Mutations in an antibody Fv modelled against a Sporocytophaga RNA-binding protein

The target is an RNA-binding protein from Sporocytophaga.

Target sequence (residues cited without a prefix): MYKKPEKIKTPTSRNSDVASLKDCIDDLINVYKLRGRLSEAEITGNWEKIMGKTISSRTEEIYFKDKKLFIKINSAPLKNELSFSKNKIIEKINEAVKSDVVSEIIFL

Starting Fv (heavy chain H: and light chain L:, each numbered sequentially): VH: EVQLQQSGTVLARPGASVKMSCEASGYTFTKLDMHWLKKRPGQGLEWIGTIIPFINVASYNQRFKGKAKLTAVTSTSTAYMELSSLTNEDSAVYYCTRELENDYGTDALEYWGQGTTLTVSS VL: DIQMTQTTSSLSASLGDRVTISCRASQDIKNKLTWYQQKPDGTVKLLIYYTSQLASGVPSRFSGSGSGTDYSLTISNLEQEDVANYFCQQSKSLPLTFGGGTKLEIK

Predicted structure:
């Protein structure tokens, strides 16, 4: 018989008050902010798993700024091929993390 | 067990095109990159390019751009190489190979297909 | 392109010998050097990657060394099953390039 992890109860299930309602709203905001940061970290932290070794082993730098993913590739032939496929890459990355995290890719 | 099964021998005439296949099994096809190599008698191996199956994008040796087109179909776990405008120089054995996982970024080639022989003659 | 050179095209040795096969790059490849064994039937086996890392299932009598432009594969205690063609590959830069190979025979 397994012991399940305990679910977090929302404060609105019983004696709610104004402070309890604000706490729930603040918690929701923090969850959305944290999820956004986790999705970006998931992409950069799992770059090889997402894009494969050919790209990852030739990626010198990768970071997010304003939902733009900046990628420095140290192979001009590879960079050129990837540049023609930006939209497909964005689609696959966002699909892999199940979130609309990347809006644009900038090759440096 | 990882296996790469390549399509059979091809006889072609100059100017034609050929499309050969490499069917992968025993691993998650989209997880690892696949490379294509050319071997002519009396010459060393040449790297044609790499197909990245997850995004279906290829990186080519400049010498093979316009000659080779690499694609992948994830639903059948199959990689394809098309060679166009064939000449006698394209007569060779062609291999598909799958990268080694966790190789310190060395692009080591762990599993090799059995090869597809292409003969171009007039 | 980085040129890979194996100046010895064939090599003969006796059972139990230690043999060394050399591979030279036209420029520093930062230890991104791989060794392969191709048996007479055409099958290819990965032996060593990143200069000295032994691939899974490869006997410990195989070892690799080197740095910069000069690399070596050493086979200790040579066995009959080691009759094969041995070739190197660099992955420092695209395109990937290969040595011409060294055929090992038992006399």
């Amino acid at each position: 018989m397994y012991k399940k992890p305990e679910k977090i109860k929302t404060p609105t299930s019983r004696n709610s008050d104004v402070a309890s309602l604000k706490d729930c709203i603040d918690d929701l905001i923090n969850v959305y902010k944290l999820r956004g940061r986790l999705s970006e970290a998931e992409i950069t932290g799992n770059w090889e798993k997402i894009m494969g070794k050919t790209i990852s082993s030739r990626t010198e730098e990768i970071y997010f700024k304003d939902k733009k993913l900046f990628i420095k590739i140290n192979s001009a032939p590879l960079k050129n091929e990837l540049s023609f496929s930006k939209n497909k890459i964005i689609e696959k990355i966002n699909e892999a993390v199940k979130s609309d995290v990347v809006s644009e890719i900038i090759f440096l | 067990e990882v296996q790469l099964q390549q399509s059979g021998t091809v006889l072609a005439r100059p100017g034609a095109s050929v499309k050969m296949s490499c069917e992968a099994s025993g691993y998650t096809f989209t997880k690892l990159d696949m490379h294509w190599l050319k071997k002519r008698p009396g010459q060393g191996l040449e790297w044609i390019g790499t197909i990245i199956p997850f995004i279906n994008v290829a990186s080519y040796n400049q010498r093979f751009k316009g000659k080779a087109k690499l694609t992948a179909v994830t639903s059948t776990s199959t990689a394809y190489m098309e060679l166009s405008s064939l000449t006698n120089e394209d007569s060779a054995v062609y291999y598909c190979t799958r990268e080694l996982e966790n190789d310190y970024g060395t692009d080591a080639l762990e599993y090799w297909g059995q090869g597809t022989t292409l003969t171009v003659s007039s | 392109d980085i040129q890979m050179t194996q100046t010895t095209s064939s090599l003969s040795a006796s059972l139990g010998d230690r043999v060394t096969i050399s591979c030279r790059a036209s420029q520093d490849i930062k230890n991104k050097l791989t060794w392969y064994q191709q048996k007479p039937d055409g099958t290819v086996k990965l032996l060593i990657y990143y200069t000295s890392q032994l691939a899974s299932g490869v006997p410990s009598r195989f070892s690799g060394s080197g740095s910069g432009t000069d690399y070596s594969l050493t086979i200790s205690n040579l066995e009959q099953e080691d009759v094969a063609n041995y070739f190197c590959q660099q992955s420092k830069s695209l395109p990937l390039t290969f040595g011409g190979g060294t055929k090992l025979e038992i006399k």

All structures and outcomes here are computed predictions, and none has been tested by experiment.

The first variant combines H:G105S in CDR-H3 with L:S91Y in CDR-L3. H:G105 grazes K53 and S57, while L:S91 hydrogen-bonds to R58 through its backbone. The variant is inferior to the starting design by the score. It cannot be placed reliably on the target, so its contacts are unknown. Both side chains grow, and crowding is possible, but neither mutation can be singled out.

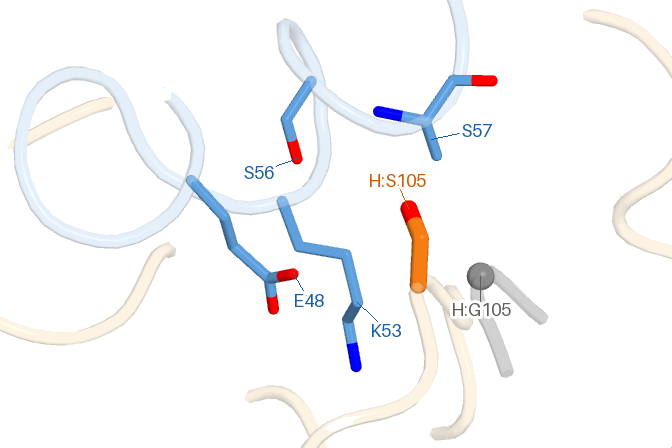
H:G105S near E48, K53, S56 and S57, with the variant overlaid on the earlier pose (old side chain gray, new orange, target residues blue). These views use one predicted model apiece and draw its polar contacts as dashes; the text follows the consensus of the predictions, so the two can differ.

The next variant carries H:I52P and H:S59Y in CDR-H2, along with L:S93E. H:I52 rests against I55, H:S59 brushes L78 and E81, and L:S93 has no stable partner. By the score this variant is superior, and it becomes the running best. H:P52 now lies against M51, H:Y59 meets E81, and L:E93 just reaches R58. H:I55 also picks up I50, and L:L94 picks up T54. The rigid proline may shape CDR-H2 to fit this hydrophobic patch, although the three mutations are not separated here.

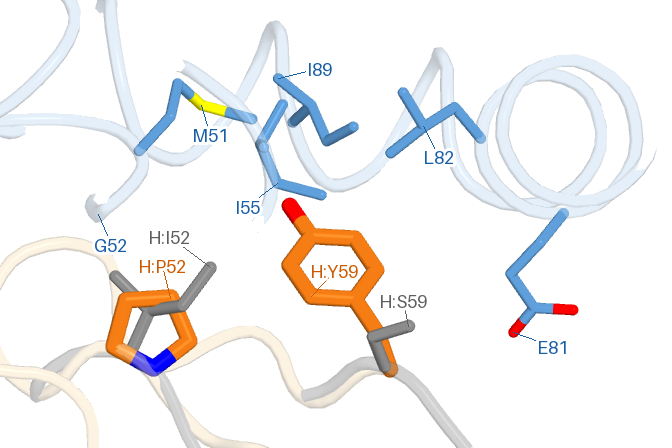
H:S59Y and H:I52P near M51, I55, E81 and L82, with the old binder overlaid on the new pose.

H:E99Y, H:D103W and L:S91W introduce three aromatic rings. Both acidic residues form salt bridges with K53, and L:S91 has its backbone bond to R58. The result is inferior to the running best. H:Y99 still lies against K53, H:W103 hardly reaches it, and L:W91 keeps the backbone bond. Losing both charges beside the lysine is a likely cost, though the added bulk may also matter.

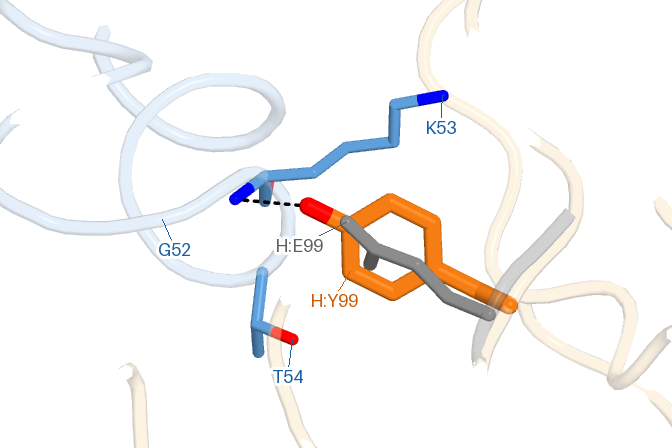
H:E99Y with G52, K53 and T54.

H:Y59S and L:E93T replace the tyrosine lying against E81 and the glutamate at the edge of R58. The score is essentially unchanged, and the running best stands. H:S59 lightly touches I55, L78, E81 and L82, while L:T93 finds no lasting contact. Since both replaced residues appear dispensable here, H:P52 is the likeliest source of the earlier gain.

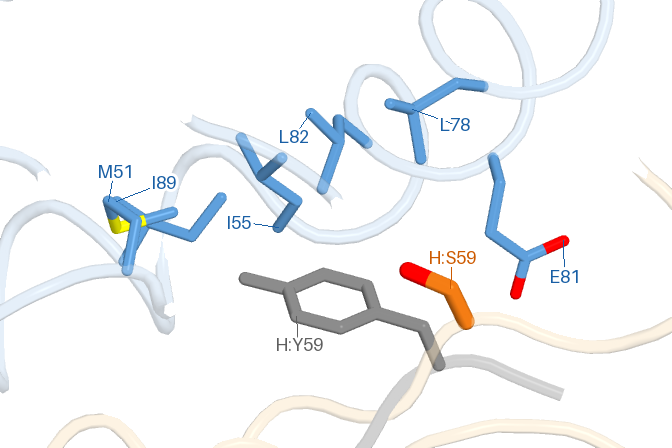
H:Y59S with I55, L78, E81 and L82.

H:D33P is a single mutation in CDR-H1. The aspartate sits against G52 and hydrogen-bonds to the backbone of K53 and T54, as well as to the T54 side chain. This variant is far inferior by the score. Proline retains only the G52 contact, and a new bond from H:E99 to T54 does not compensate. K53 and T54 begin a helix, where backbone NH groups are typically free, so the aspartate probably caps that helix in a way proline cannot.

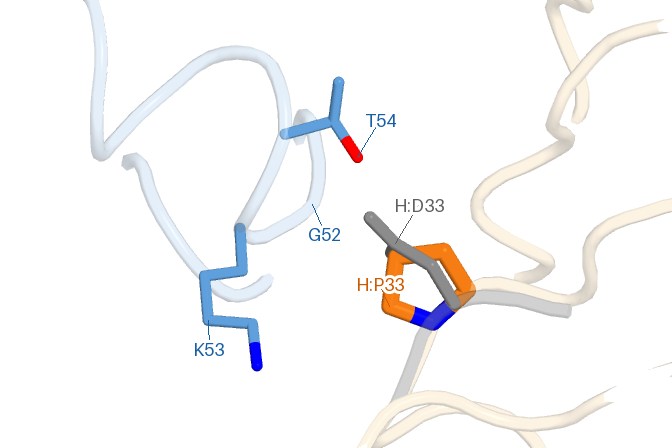
H:D33P with G52, K53 and T54.

H:I55L, H:D103N and H:D107I come next. H:I55 contacts I50, M51 and K92, H:D103 pairs with K53, and H:D107 bonds to T54 and forms a salt bridge with R58. The variant scores about level with the running best and is not kept. H:L55 contacts M51, I89 and K92, whereas H:N103 and H:I107 only skim their former partners. H:E99 loses its salt bridge too, but H:D33 gains contact with K53 and H:F54 with K92, including a backbone bond. These salt bridges thus seem replaceable, perhaps because other contacts make up for them.

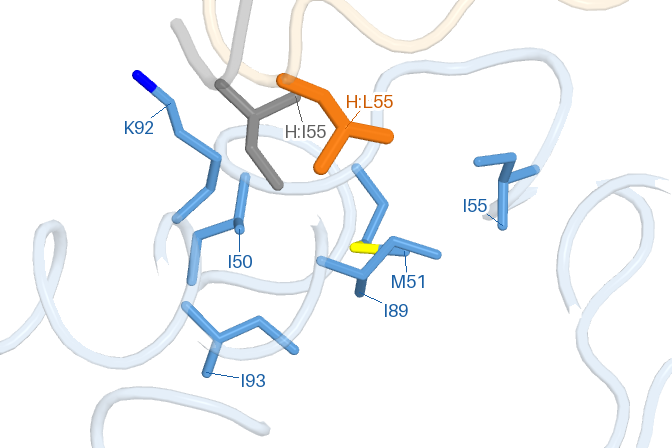
H:I55L with I50, M51, I89 and K92.

H:D33P is then paired with H:P52R, altering both the aspartate bonded to K53 and T54 and the proline against M51. The pair is far inferior by the score. No dependable binding mode is predicted. H:D33P is costly enough alone to explain this, so little can be said about the arginine.

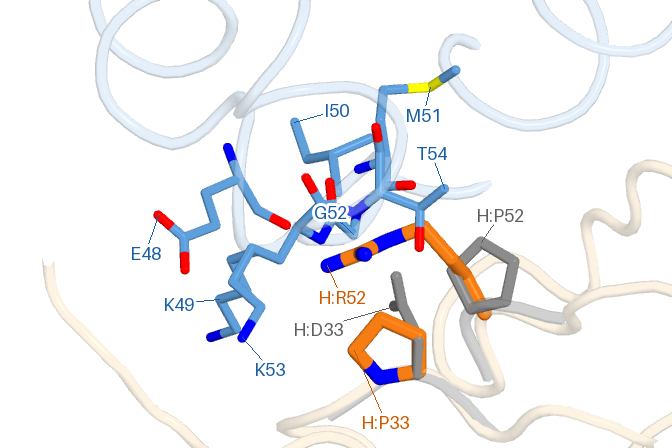
H:P52R and H:D33P near M51, G52, K53 and T54, with the variant overlaid on the earlier pose.

H:D33Y and L:E93Y put tyrosines in place of the same aspartate and of the glutamate that grazes R58. By the score, the variant is inferior by a wide margin. Its position on the target is again uncertain. A large ring probably cannot reproduce the close hydrogen bonding at the start of the helix, although the light-chain mutation may contribute.

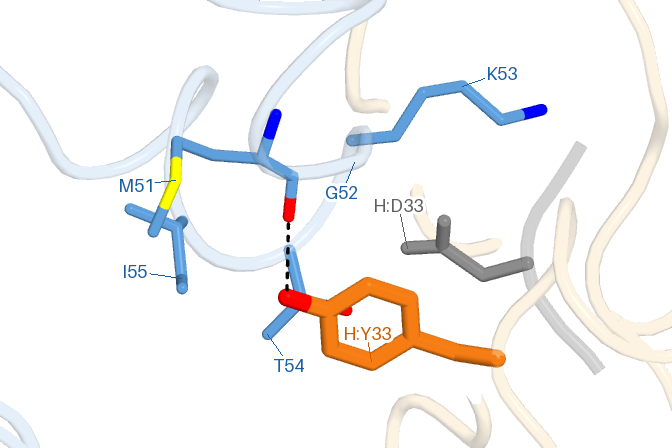
H:D33Y with G52, K53, T54 and I55.

In the H:Y59R and H:G105Y variant, the original tyrosine contacts E81 and the glycine lightly touches S57. The score marks it as far inferior. H:R59 reaches I55, E81 and L82 and bonds to S85, while H:Y105 has no stable partner. The salt bridge from framework residue H:K65 to E81 disappears, as does the bond from H:D107 to T54. The arginine may compete with H:K65, or the new tyrosine may distort CDR-H3.

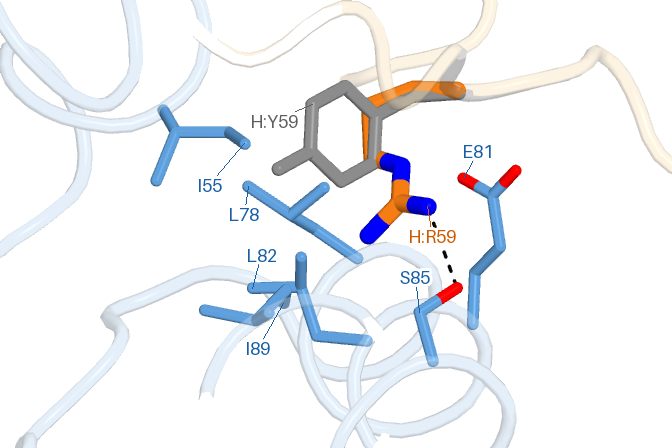
H:Y59R near I55, E81, L82 and S85, with the old binder overlaid on the new pose.

H:F54S and H:V57T change two CDR-H2 residues, the phenylalanine against I50 and A96 and the valine against K88. This variant proves inferior by the score. H:S54 keeps I50 but loses A96, H:T57 hydrogen-bonds to K88, and H:H35 gains a bond to T54. The new polar contacts apparently do not repay the loss of hydrophobic surface.

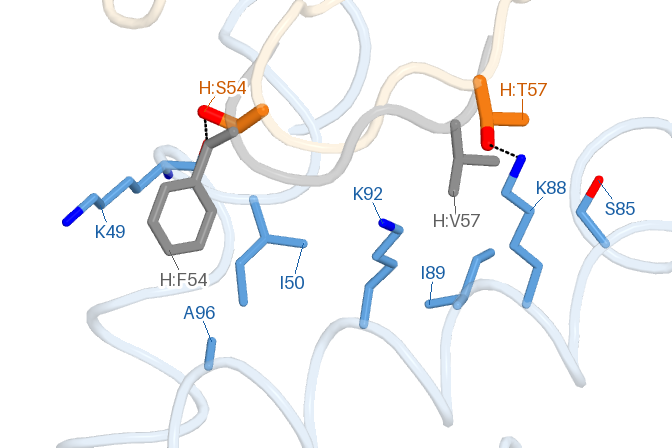
H:F54S and H:V57T with I50, K88, I89 and A96.

H:D33Q and H:G105E replace the aspartate bonded to K53 and T54 and the glycine beside S57. The score is comparable, so the running best is retained. Glutamine reproduces the aspartate's contacts, and H:E105 makes none consistently. H:F54 gains I25 and H:D103 a backbone bond to K53, while H:E99 loses its salt bridge. Position H:33 therefore seems to need a suitable hydrogen-bond acceptor more than a negative charge.

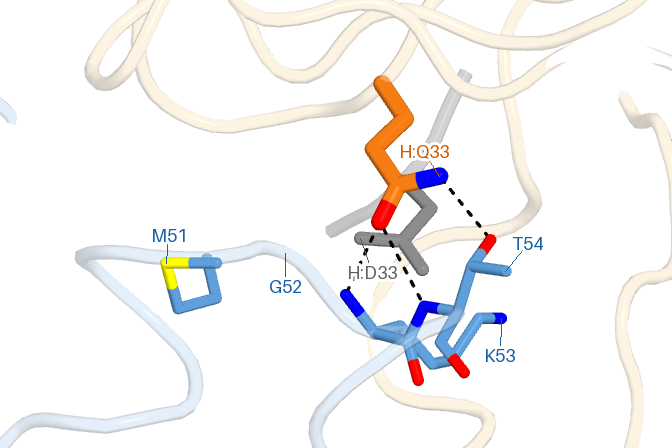
H:D33Q with G52, K53 and T54.

L:S91D alters the serine whose backbone bonds to R58. By the score it is neither superior nor inferior, and it is set aside. The backbone bond persists, as expected for a contact that does not use the side chain. The aspartate forms no salt bridge with R58, and H:D103 loses its own with K53.

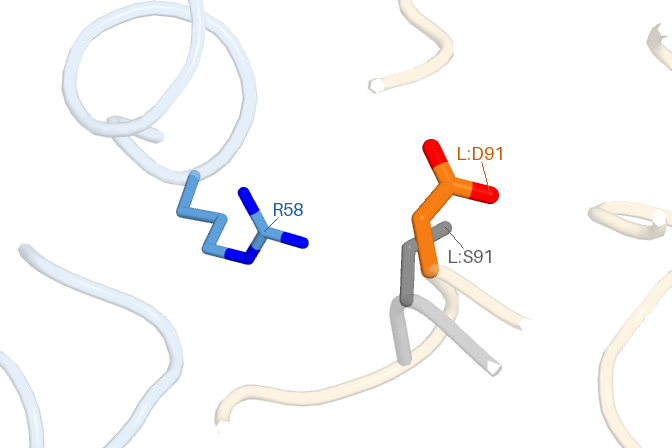
L:S91D with R58.

H:D103E lengthens a side chain that forms a salt bridge with K53. The variant is on a par with the running best and is not adopted. The glutamate has no persistent target contact, which again suggests that this particular salt bridge contributes little.

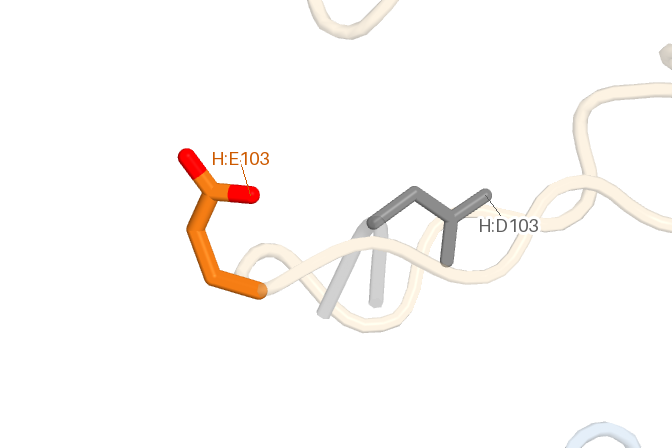
H:D103E with the old binder overlaid on the new pose and no target residue close enough to be drawn.

H:Y104E and H:G105N change adjacent CDR-H3 residues. The tyrosine has no stable contact, and the glycine only brushes S57. The pair is superior by the score and becomes the running best. H:E104 lies near the like-charged E48, and H:N105 has no regular partner. H:D103 trades its salt bridge for a backbone bond to K53, and H:D107 loses its bond to T54. These contacts do not explain the gain, which might come from a change in loop conformation.

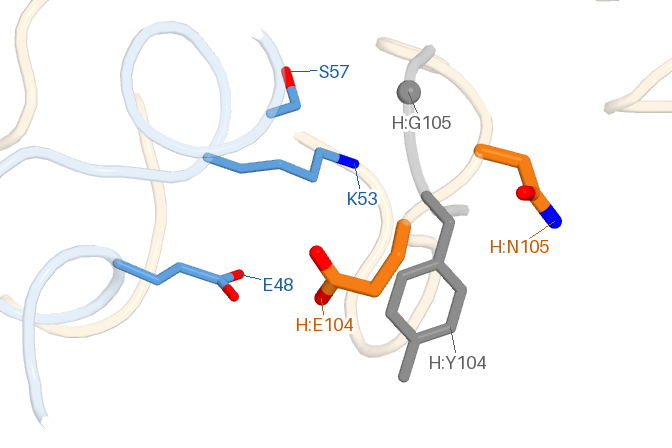
H:Y104E and H:G105N with E48, K53 and S57.

H:D107Y replaces the aspartate paired with R58. On this mutation alone, the design is far inferior by the score. The tyrosine bonds to S57 instead, L:L94 loses T54, and H:E104 no longer lies near E48. Because isoleucine was tolerated here in an earlier combination, the ring's bulk is a likelier cause than the lost charge alone.

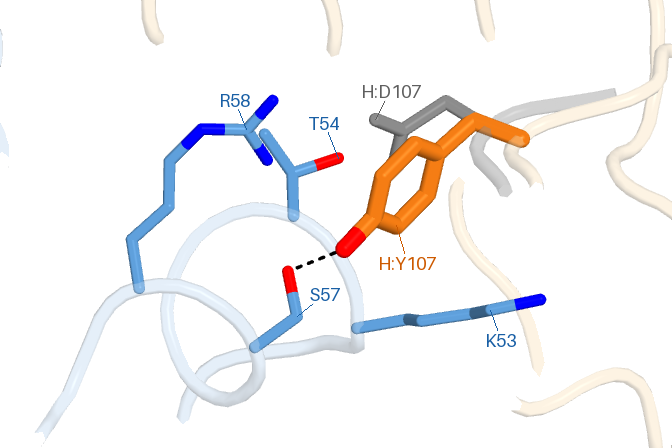
H:D107Y with K53, T54, S57 and R58.

H:I55V, H:V57I and L:L94N are made together. H:I55 contacts I50, M51 and K92, H:V57 contacts K88 and I89, and L:L94 lies against T54, R58 and L78. The combination is greatly inferior by the score. H:V55 loses I50, H:I57 keeps both partners, and L:N94 exchanges its packing for a hydrogen bond to R58. H:Y59 and H:D107 gain bonds to T54, while H:T50 loses contact with it. Reduced hydrophobic contact at H:55, L:94 or both is a plausible reason.

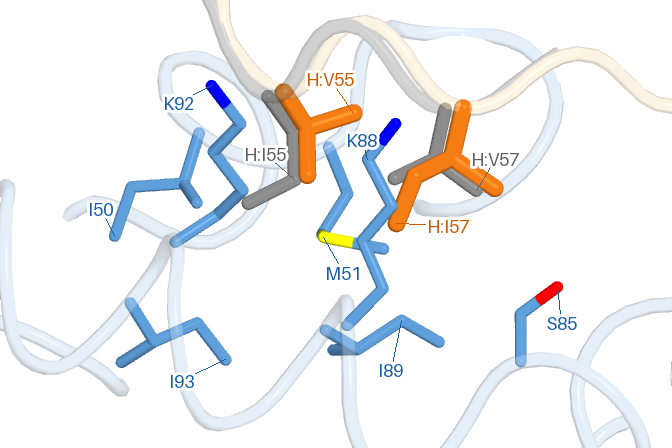
H:I55V and H:V57I with I50, M51, K88, I89 and K92.

L:L94I changes only the branching of the leucine that touches T54, R58 and L78. It is superior by the score and is carried forward. Isoleucine settles against P77 and L78. H:I55 gains a backbone-to-backbone bond with I50, H:Y60 a backbone bond to E81, and H:Y59 contact with T54, which H:T50 loses. The new shape probably lets the Fv seat slightly differently, to the benefit of the heavy chain.

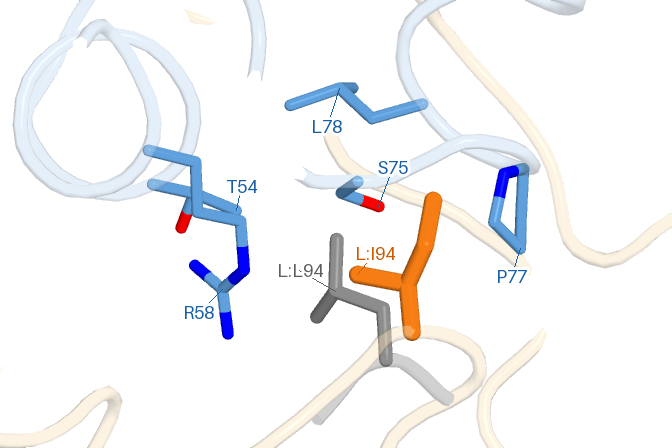
L:L94I with T54, R58, P77 and L78.

This last variant is the best overall. It carries H:I52P, H:S59Y, H:Y104E, H:G105N, L:S93E and L:L94I, is far superior to the start by the score, and has a confidently predicted interface.

Final Fv: VH: EVQLQQSGTVLARPGASVKMSCEASGYTFTKLDMHWLKKRPGQGLEWIGTIPPFINVAYYNQRFKGKAKLTAVTSTSTAYMELSSLTNEDSAVYYCTRELENDENTDALEYWGQGTTLTVSS VL: DIQMTQTTSSLSASLGDRVTISCRASQDIKNKLTWYQQKPDGTVKLLIYYTSQLASGVPSRFSGSGSGTDYSLTISNLEQEDVANYFCQQSKEIPLTFGGGTKLEIK

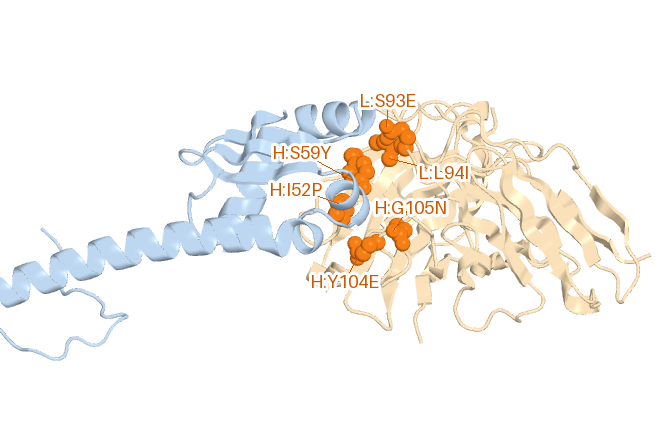
The whole final complex, with the target pale blue, the binder pale orange and side chains that differ from the start as orange spheres.

Against this target, the predictions favor a hydrogen-bond acceptor, aspartate or glutamine, at H:33 to meet the helix beginning at K53. They favor hydrophobic CDR-H2 residues over I50, M51, I89, A96 and the nonpolar stems of K88 and K92: proline at H:52, phenylalanine at H:54, isoleucine or leucine at H:55 and valine at H:57. Isoleucine at L:94 suits P77 and L78, and H:Y59, H:Y60 and H:K65 engage E81. Acidic CDR-H3 residues complement K53 and R58, although individual salt bridges appear expendable, and the H:E104 and H:N105 pair is favored for reasons that remain unclear.

The clearest mutations to avoid are proline at H:33 and tyrosine at H:107. On the weaker evidence of combined mutations, the predictions also disfavor aromatic rings at H:33, H:99, H:103, H:105 and L:91, arginine at H:59, and smaller or polar replacements for the hydrophobic contacts of CDR-H2 and L:94.